Interviewer: The target is a nucleotidyltransferase domain-containing protein from Saccharopolyspora: MSLIGSLGAGTADEHSDIDLAWVVPDGTVAQCVERLPGLLGSVAEVASVRSSPEFQRSTVRRLIFARFRGVPLFWRLDLAIWAASRAFDETADVDNPDARGTEWSLPESAAMNAIGACKSVLRGQFENADGLLSRGFQRIGAPDPGGDWHDRFAELVRAVAERDPGLTELSREIVGLAAELR

The starting minibinder is: MSKEDKNYIVIIWYPDGEIIIDVNSDVDPDEVDEEERKKVKELKKEAKEQLKELGIDKVKINVQGVDLEPRFRAAMFIIAALVKFSKELSK

Computed backbone of the complex, before any changes:
Amino acid sequence: MSLIGSLGAGTADEHSDIDLAWVVPDGTVAQCVERLPGLLGSVAEVASVRSSPEFQRSTVRRLIFARFRGVPLFWRLDLAIWAASRAFDETADVDNPDARGTEWSLPESAAMNAIGACKSVLRGQFENADGLLSRGFQRIGAPDPGGDWHDRFAELVRAVAERDPGLTELSREIVGLAAELR
Amino acid sequence: MSKEDKNYIVIIWYPDGEIIIDVNSDVDPDEVDEEERKKVKELKKEAKEQLKELGIDKVKINVQGVDLEPRFRAAMFIIAALVKFSKELSK
């Protein structure tokens, strides 16, 4: 059984994230994050590994988002890494400017909003889907056409690819995601 | 971790070698039949055997149903890679 095969086997809530917490020895958080792409790559081909800017330089907590090739776009690994002495302390580094890193790419963040909107529609959460689409347009400074969510979604994805050609392949995958919603 | 989702898997691994796996599921315990209970038992056994091969003997697994089985199985591949590396950090 492989990671890809496992994700294709179930019928319930197949569109939810995988949420993990990894508690590591104090002083090793940065080392664990540095090794993480290789460790995940040993499991399956990695499409992306993103580190939350809020904690990107923290020595006690990190929040990592990873995606794998050959896995539906709805599936994302949300990995919290905690130093043992601060494990699950949600106040750790929240107000620490030294823990901040590089902000998300705005087009990539808007692409994530589009994926989230599709997930929200599948769950019948249409108000949430509308909010995610609106946030996506705001992030990239693109006009929101309004109206039908299909039209707004298609325009958002098009605008993302226009602003960052490196996201063209991801954008194509996202469009395919919406086609499956019928 | 996202608390907005009702269904998620939390894996906690401490340096002392204890692992707690908590699968949060919307499954109503009263609606779980005997066949599903058997599948849950088998899933937990598989996970414990995988972790035992990595030298982890102290494992507590809380699973109420199988509606998260695909995610649990996928998570176990990731967990195994992380645990193997974590043991190297302890040396």
């Amino acid at each position: 059984m492989s990671l890809i095969g496992s994700l294709g086997a179930g019928t319930a809530d197949e569109h939810s994230d995988i949420d993990l917490a990894w508690v590591v020895p104090d002083g090793t958080v940065a080392q664990c994050v540095e090794r993480l792409p290789g460790l995940l790559g040993s499991v399956a081909e990695v499409a992306s590994v993103r580190s939350s800017p809020e904690f990107q330089r923290s020595t006690v907590r990190r929040l990592i988002f990873a995606r794998f090739r050959g896995v539906p776009l709805f599936w994302r690994l949300d990995l919290a890494i905690w130093a043992a002495s601060r494990a699950f302390d949600e106040t750790a580094d929240v107000d620490n400017p030294d823990a901040r890193g590089t902000e998300w790419s705005l087009p990539e963040s808007a692409a994530m909003n589009a994926i989230g909107a599709c997930k929200s529609v599948l769950r019948g959460q249409f108000e949430n889907a509308d909010g995610l689409l609106s946030r996506g347009f705001q992030r990239i400074g693109a006009p929101d056409p309004g109206g039908d969510w299909h039209d707004r979604f298609a325009e958002l994805v098009r605008a993302v690819a226009e602003r960052d050609p490196g996201l063209t392949e991801l954008s194509r995958e996202i469009v395919g995601l919406a086609a499956e919603l019928r | 971790m996202s608390k907005e989702d009702k269904n998620y898997i939390v894996i906690i691994w401490y340096p002392d070698g204890e692992i707690i796996i908590d699968v949060n599921s919307d499954v109503d315990p009263d609606e779980v039949d005997e066949e599903e209970r058997k599948k849950v038992k088998e899933l937990k056994k598989e996970a414990k055997e995988q972790l035992k091969e990595l030298g982890i003997d102290k494992v507590k697994i809380n699973v109420q149903g199988v509606d998260l089985e695909p995610r649990f199985r996928a998570a176990m591949f990731i967990i195994a890679a992380l645990v193997k590396f974590s043991k190297e950090l302890s040396k």

Where do they meet?

Designer: The binder's first strand lies along the target strand around Ala21. Its second helix covers a largely hydrophobic surface that includes target Leu20, Trp22, Leu39, Phe68 and Trp75. All structures and outcomes here are computed predictions, unverified by measurement.

Interviewer: What happens if the binder takes methionine 1 to tryptophan, isoleucine 11 to lysine and isoleucine 78 to methionine?

Designer: Predicted affinity falls sharply, and no reliable pose emerges. Originally, strand residue Ile11 touches target Leu20, and helix residue Ile78 meets target Leu3, Phe68 and Leu77. A charge beside Leu20 may be costly, but no substitution is tested alone.

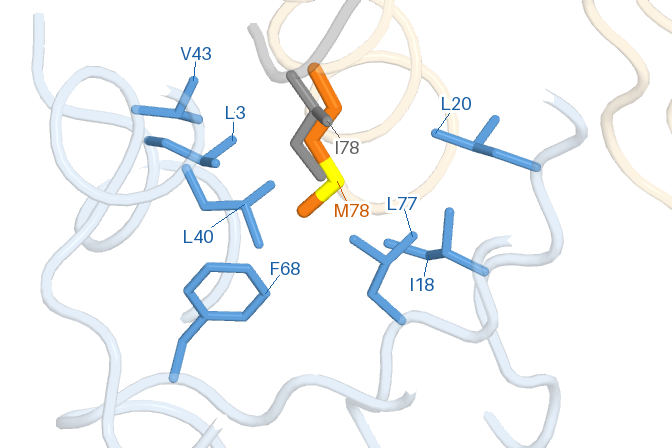
Isoleucine 78 to methionine, with the old side chain gray, the new one orange and target residues, including Leu3, Phe68 and Leu77, blue. Throughout, dashed lines are the polar contacts of just the one model drawn; the text counts only contacts that most of the models share.

Interviewer: And asparagine 7 to glutamate, isoleucine 79 to alanine and leucine 82 to aspartate?

Designer: This mutant scores far below the start and cannot be placed with confidence. Binder Ile79 and Leu82 normally cover target Leu20 and Trp22, so shrinking one and charging the other probably undermines the helix's hydrophobic face.

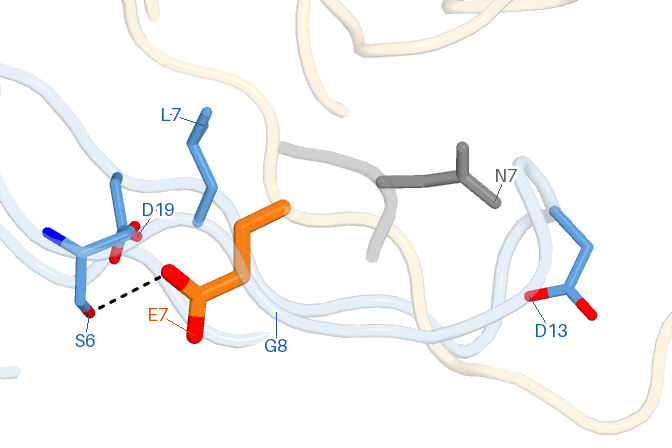
Asparagine 7 to glutamate, with target Leu7, Asp13 and Asp19.

Interviewer: What about isoleucine 11 to phenylalanine, arginine 71 to glycine and isoleucine 79 to tryptophan?

Designer: They are predicted to be severely damaging, leaving the pose uncertain. Glycine cannot reproduce the arginine's packing against target Ile18 and Trp75, and the larger rings may crowd target Leu20.

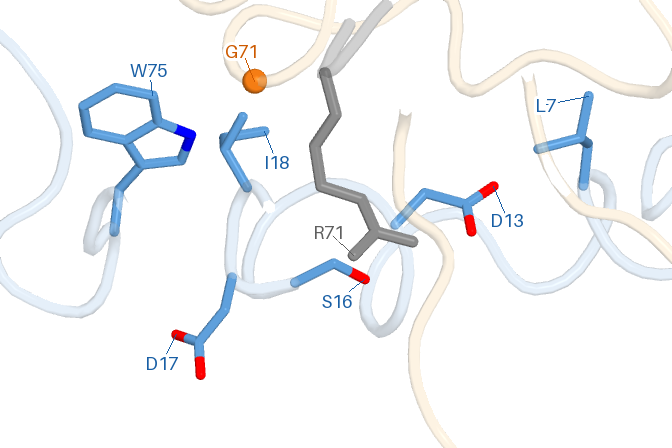
Arginine 71 to glycine, with target Asp17, Ile18 and Trp75.

Interviewer: Alanine 81 to methionine, leucine 82 to valine and serine 86 to phenylalanine?

Designer: The mutant underperforms badly in silico, with no dependable structure. On the helix, valine shortens the reach toward target Trp22, while phenylalanine cannot keep the serine's hydrogen bond to it. Either could contribute.

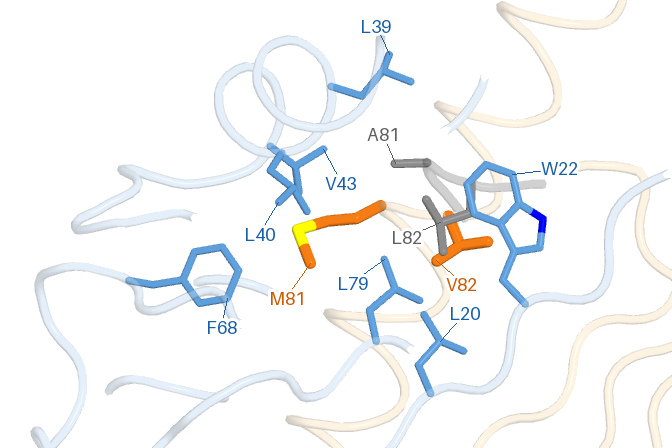
Alanine 81 to methionine and leucine 82 to valine, with target Trp22, Leu39 and Val43.

Interviewer: How about phenylalanine 77 to tyrosine, isoleucine 78 to arginine and phenylalanine 85 to arginine?

Designer: Predicted affinity falls steeply, so the start remains the incumbent, our best design so far. Without a trustworthy pose, I can only suspect that arginine is ill suited to replace Ile78 among target Leu3, Phe68 and Leu77.

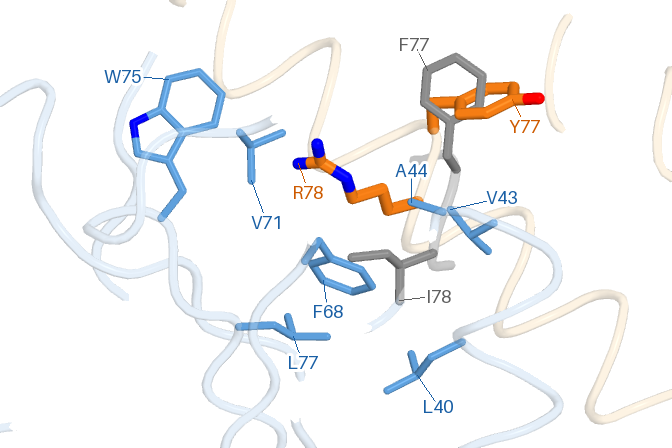
Isoleucine 78 to arginine and phenylalanine 77 to tyrosine, with target Val43, Phe68 and Leu77.

Interviewer: And alanine 74 to phenylalanine, alanine 75 to methionine and phenylalanine 77 to lysine?

Designer: This scores above the start and becomes the incumbent. The binder shifts, and where Ala74 touched target Leu7, Phe74 nestles among target Ile18, Val43, Ala44, Phe68, Val71 and Trp75. Met75 meets target Ile18, and position 77 leaves the target's N-terminus for Val43. Filling that hydrophobic pocket plausibly helps, though these helix substitutions come together.

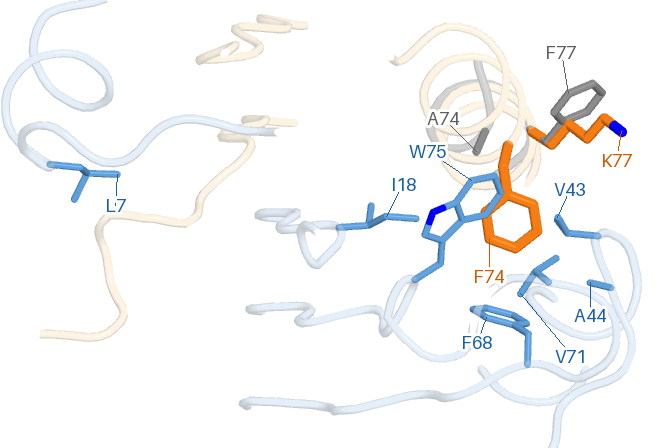
Alanine 74 to phenylalanine and phenylalanine 77 to lysine, with target Val43, Phe68 and Trp75.

Interviewer: What of tryptophan 13 to isoleucine with leucine 82 to phenylalanine?

Designer: Predicted affinity rises, and both are carried forward. Trp13 leaned on target Val23. In an adjusted pose, Ile13 contacts target Leu20 and Trp22 and forms backbone hydrogen bonds with Ala21 and Val23, consistent with isoleucine's preference for strands. Position 82 now extends beyond target Trp22 to Leu20, Leu36, Leu39, Leu40 and Leu79. Better pairing and fuller packing may both matter.

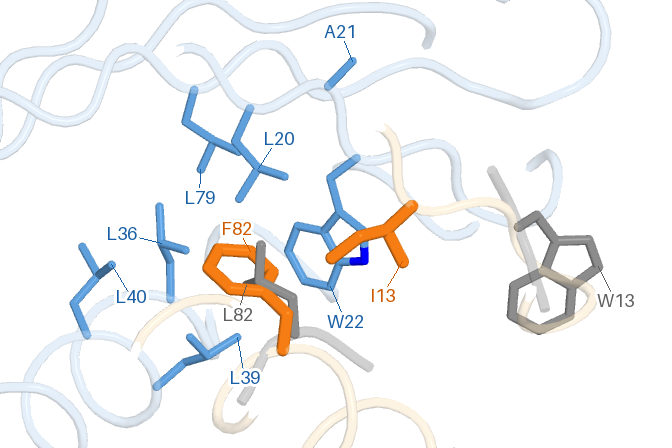
Leucine 82 to phenylalanine and tryptophan 13 to isoleucine, with target Leu20, Trp22 and Leu39.

Interviewer: Valine 10 to lysine, arginine 71 to leucine and methionine 75 to alanine?

Designer: They are predicted to be tolerated, without gain, so the incumbent stays. Leu71 gives up hydrogen bonds to the backbone of target Asp13 and Ser16, but it and Ala75 pick up target Ile18, perhaps an even trade. Strand position 10 only grazes target Asp19 either way.

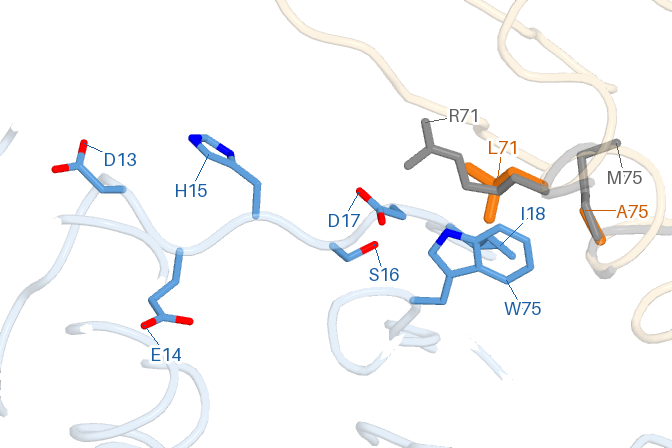
Arginine 71 to leucine and methionine 75 to alanine, with target Ser16, Ile18 and Trp75.

Interviewer: How do isoleucine 12 to phenylalanine, arginine 71 to tryptophan and leucine 89 to asparagine fare?

Designer: They score far below the incumbent. Phe12 retains target Ala21 and Phe88, Trp71 lies against target Ile18 and Trp75, and Asn89 adds a hydrogen bond to target Arg35. Those contacts don't explain the drop, though losses elsewhere might, including binder Pro15 parting from target Pro25.

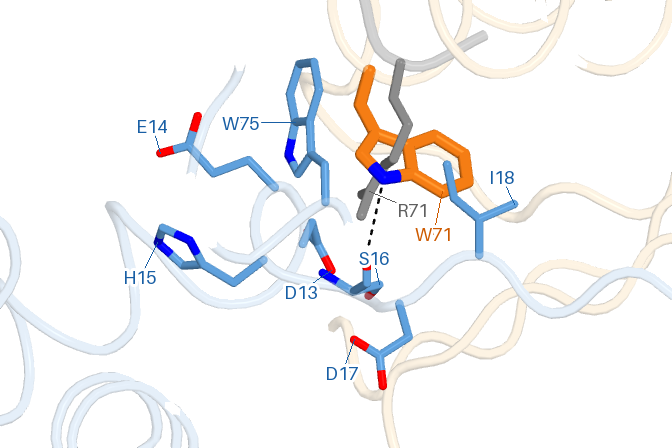
Arginine 71 to tryptophan, with target Ser16, Ile18 and Trp75.

Interviewer: And methionine 1 to leucine with isoleucine 11 to arginine?

Designer: Predicted affinity falls a long way. Position 1 scarcely participates in either form. Ile11, however, pairs with the backbone of target Asp19 and Ala21 and touches Leu20, whereas Arg11 moves to target Phe88. Binder Val10 takes over at target Leu20 and Ala21, suggesting that the strand slips to avoid burying a charge.

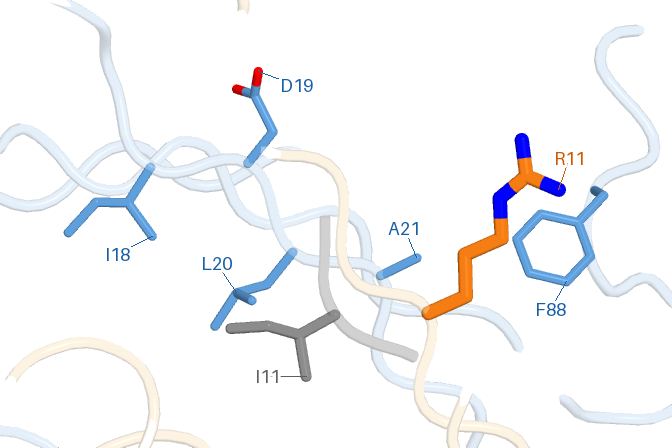
Isoleucine 11 to arginine, with target Leu20, Ala21 and Phe88.

Interviewer: What about aspartate 5 to glutamate, isoleucine 12 to threonine and phenylalanine 74 to isoleucine?

Designer: The set is predicted to be heavily damaging. Loop residue Glu5 gains a hydrogen bond to target Ser16, and Thr12 keeps the isoleucine's partners, but Ile74 loses target Ile18 and Phe68. An underfilled pocket is a reasonable guess, although threonine's polarity could also cost something.

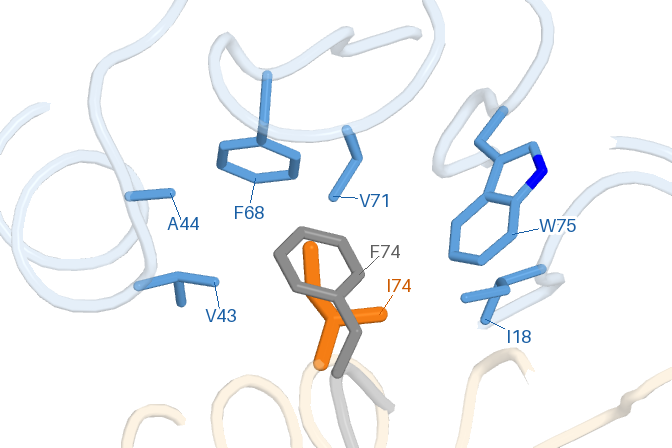
Phenylalanine 74 to isoleucine, with target Ile18, Phe68 and Trp75.

Interviewer: Isoleucine 11 to valine, phenylalanine 85 to arginine and glutamate 88 to methionine?

Designer: This mutant scores level with the incumbent and is not kept. Valine, also branched and hydrophobic, preserves the strand pairing. Arg85 still lies along target Trp22, Arg35 and Leu39, presumably using its aliphatic stem. Its like charge near target Arg35, and the loss of binder Glu88's salt bridge there, bring no evident net penalty.

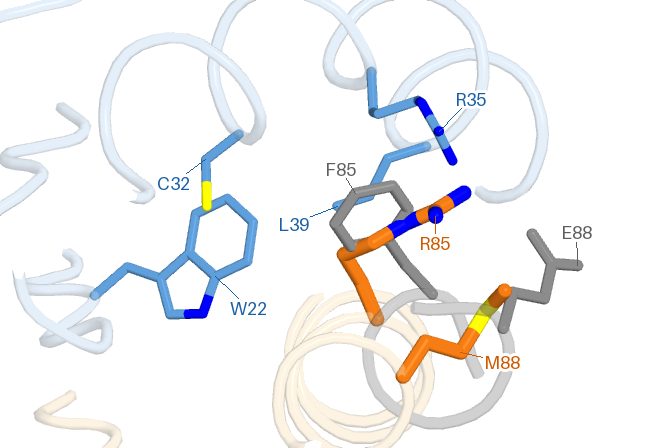
Phenylalanine 85 to arginine and glutamate 88 to methionine, with target Trp22, Arg35 and Leu39.

Interviewer: What do arginine 71 to leucine and methionine 75 to alanine do as a pair?

Designer: Predicted affinity is essentially unchanged, and the incumbent stands. The arginine's hydrogen bonds again give way to packing against target Ile18. The result matches the earlier mutant that also carried Lys10, so that lysine apparently matters little in this setting.

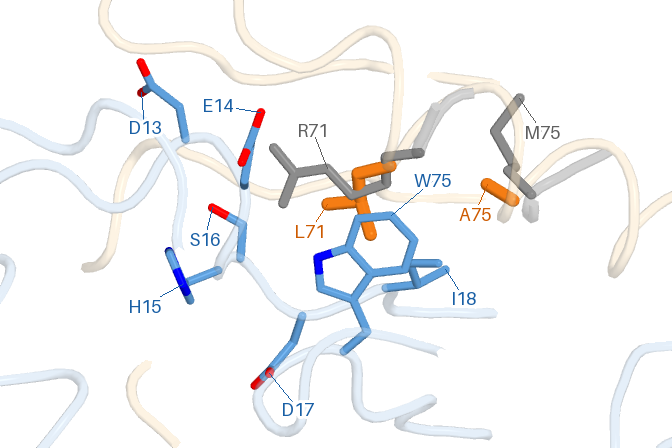
Arginine 71 to leucine and methionine 75 to alanine, with target Asp13, Ile18 and Trp75.

Interviewer: And valine 27 to serine, arginine 71 to proline and phenylalanine 82 to tyrosine?

Designer: In silico, that greatly underperforms the incumbent. Tyr82 hydrogen-bonds to target Trp22 but loses Leu20, Leu36, Leu40 and Leu79, as though the leucine-lined pocket rejects its hydroxyl. Pro71 also forfeits the arginine's hydrogen bonds, so the blame may be shared. Loop position 27 makes no lasting contact.

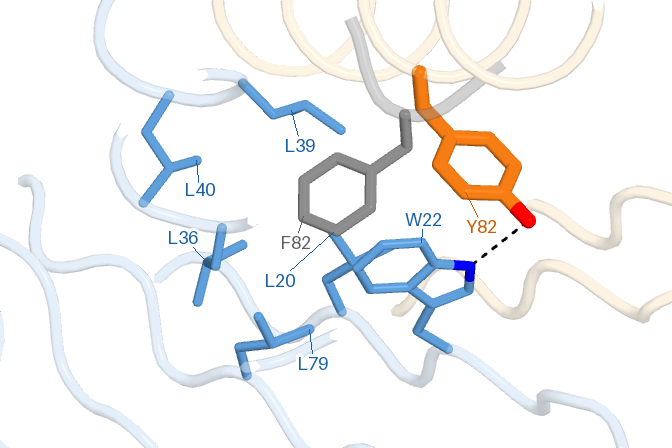
Phenylalanine 82 to tyrosine, with target Leu20, Trp22 and Leu39.

Interviewer: How about lysine 39 to arginine, phenylalanine 82 to methionine and glutamate 88 to valine?

Designer: Predicted affinity falls sharply. The pose moves, and Met82 keeps target Leu20, Trp22 and Leu79 but misses Leu36, Leu39 and Leu40. A flexible chain seems a poor replacement for the ring. Val88 drops the salt bridge, a loss tolerated earlier, and binder position 39, in the first helix, stays off the interface.

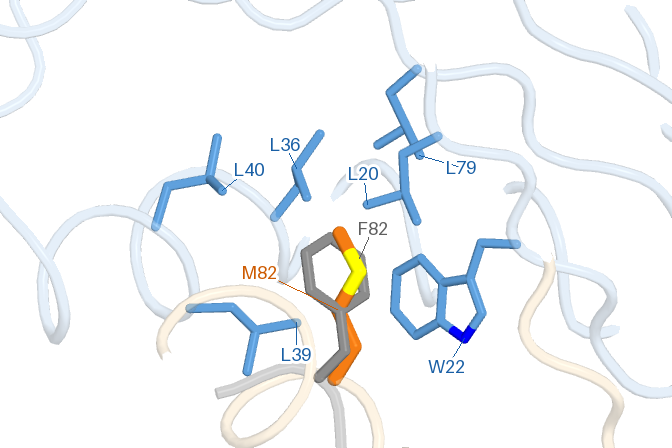
Phenylalanine 82 to methionine, with target Trp22, Leu36 and Leu40.

Interviewer: Asparagine 7 to aspartate, isoleucine 13 to serine and lysine 77 to arginine?

Designer: The mutant scores below the incumbent. As the binder shifts, Ser13 loses the isoleucine's packing and backbone pairing, only brushing target Trp22 and Val23. Loop residue Asp7 touches target Ser16 without the former hydrogen bond, while Arg77 holds target Val43 as lysine does. A loosened strand is the likely weakness.

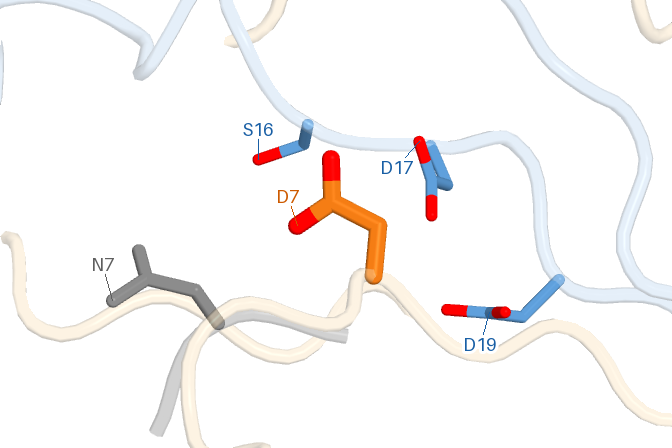
Asparagine 7 to aspartate, with the old binder laid onto the new pose beside target Ser16, Asp17 and Asp19.

Interviewer: And valine 10 to lysine, valine 63 to methionine and methionine 75 to alanine?

Designer: The combination is predicted to be advantageous and becomes the incumbent. Ala75 touches target Ile18, which Met75 no longer held, and in the shifted pose binder Ile9 pairs with the backbone of target Asp17. Lys10 merely skims target Asp19, and loop residue Met63 has no stable partner. Similar gains appeared alongside Leu71 without benefit, so the contacts don't fully explain this result.

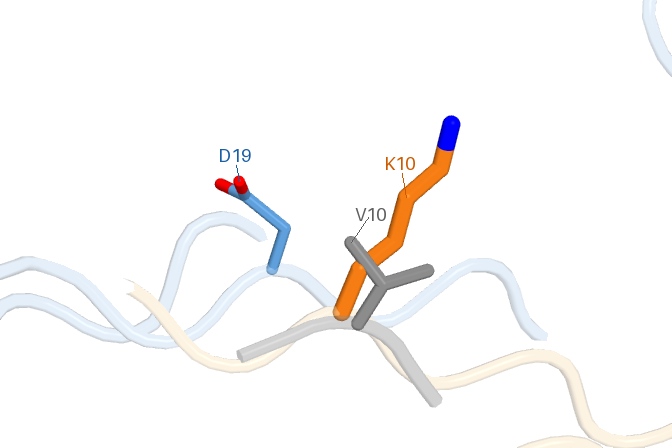
Valine 10 to lysine, with target Asp19.

Interviewer: Which design is best overall?

Designer: That one, which scores far above the start and has a confidently predicted interface. It carries Lys10, Ile13, Met63, Phe74, Lys77 and Phe82, with position 75 back to alanine: MSKEDKNYIKIIIYPDGEIIIDVNSDVDPDEVDEEERKKVKELKKEAKEQLKELGIDKVKINMQGVDLEPRFRFAMKIIAAFVKFSKELSK

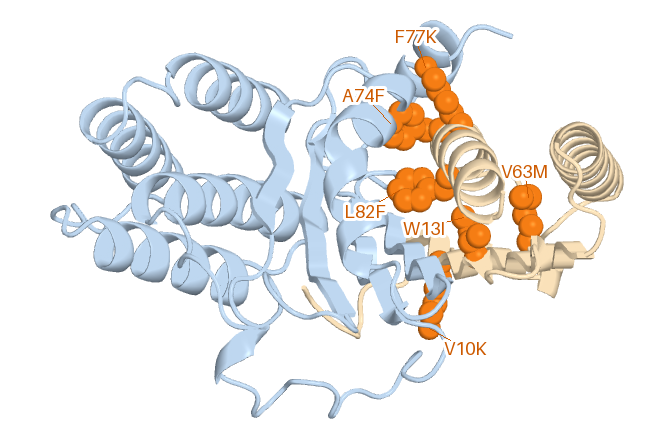
The final complex, with the target pale blue, the binder pale orange and side chains that differ from the start as orange spheres.

Interviewer: So what does this target want from a binder?

Designer: The predictions favor a strand whose positions 9, 11 and 13 pair with the target backbone from Asp17 to Val23, with branched hydrophobic side chains: isoleucine or valine at 11, isoleucine at 13. On the helix they favor phenylalanine at 74, against target Phe68 and Trp75, and at 82, among target Trp22 and the surrounding leucines, with a hydrophobic residue at 78 between them. Alanine suffices at 75, and lysine suits 77. There is latitude at 71 for leucine, and at 85 and 88 near target Arg35.

Because the substitutions come in groups, the cautions are inferences. The predictions disfavor charge at binder positions 11, 78 and 82, a small polar residue at 13, a smaller side chain at 74, and tyrosine or methionine at 82.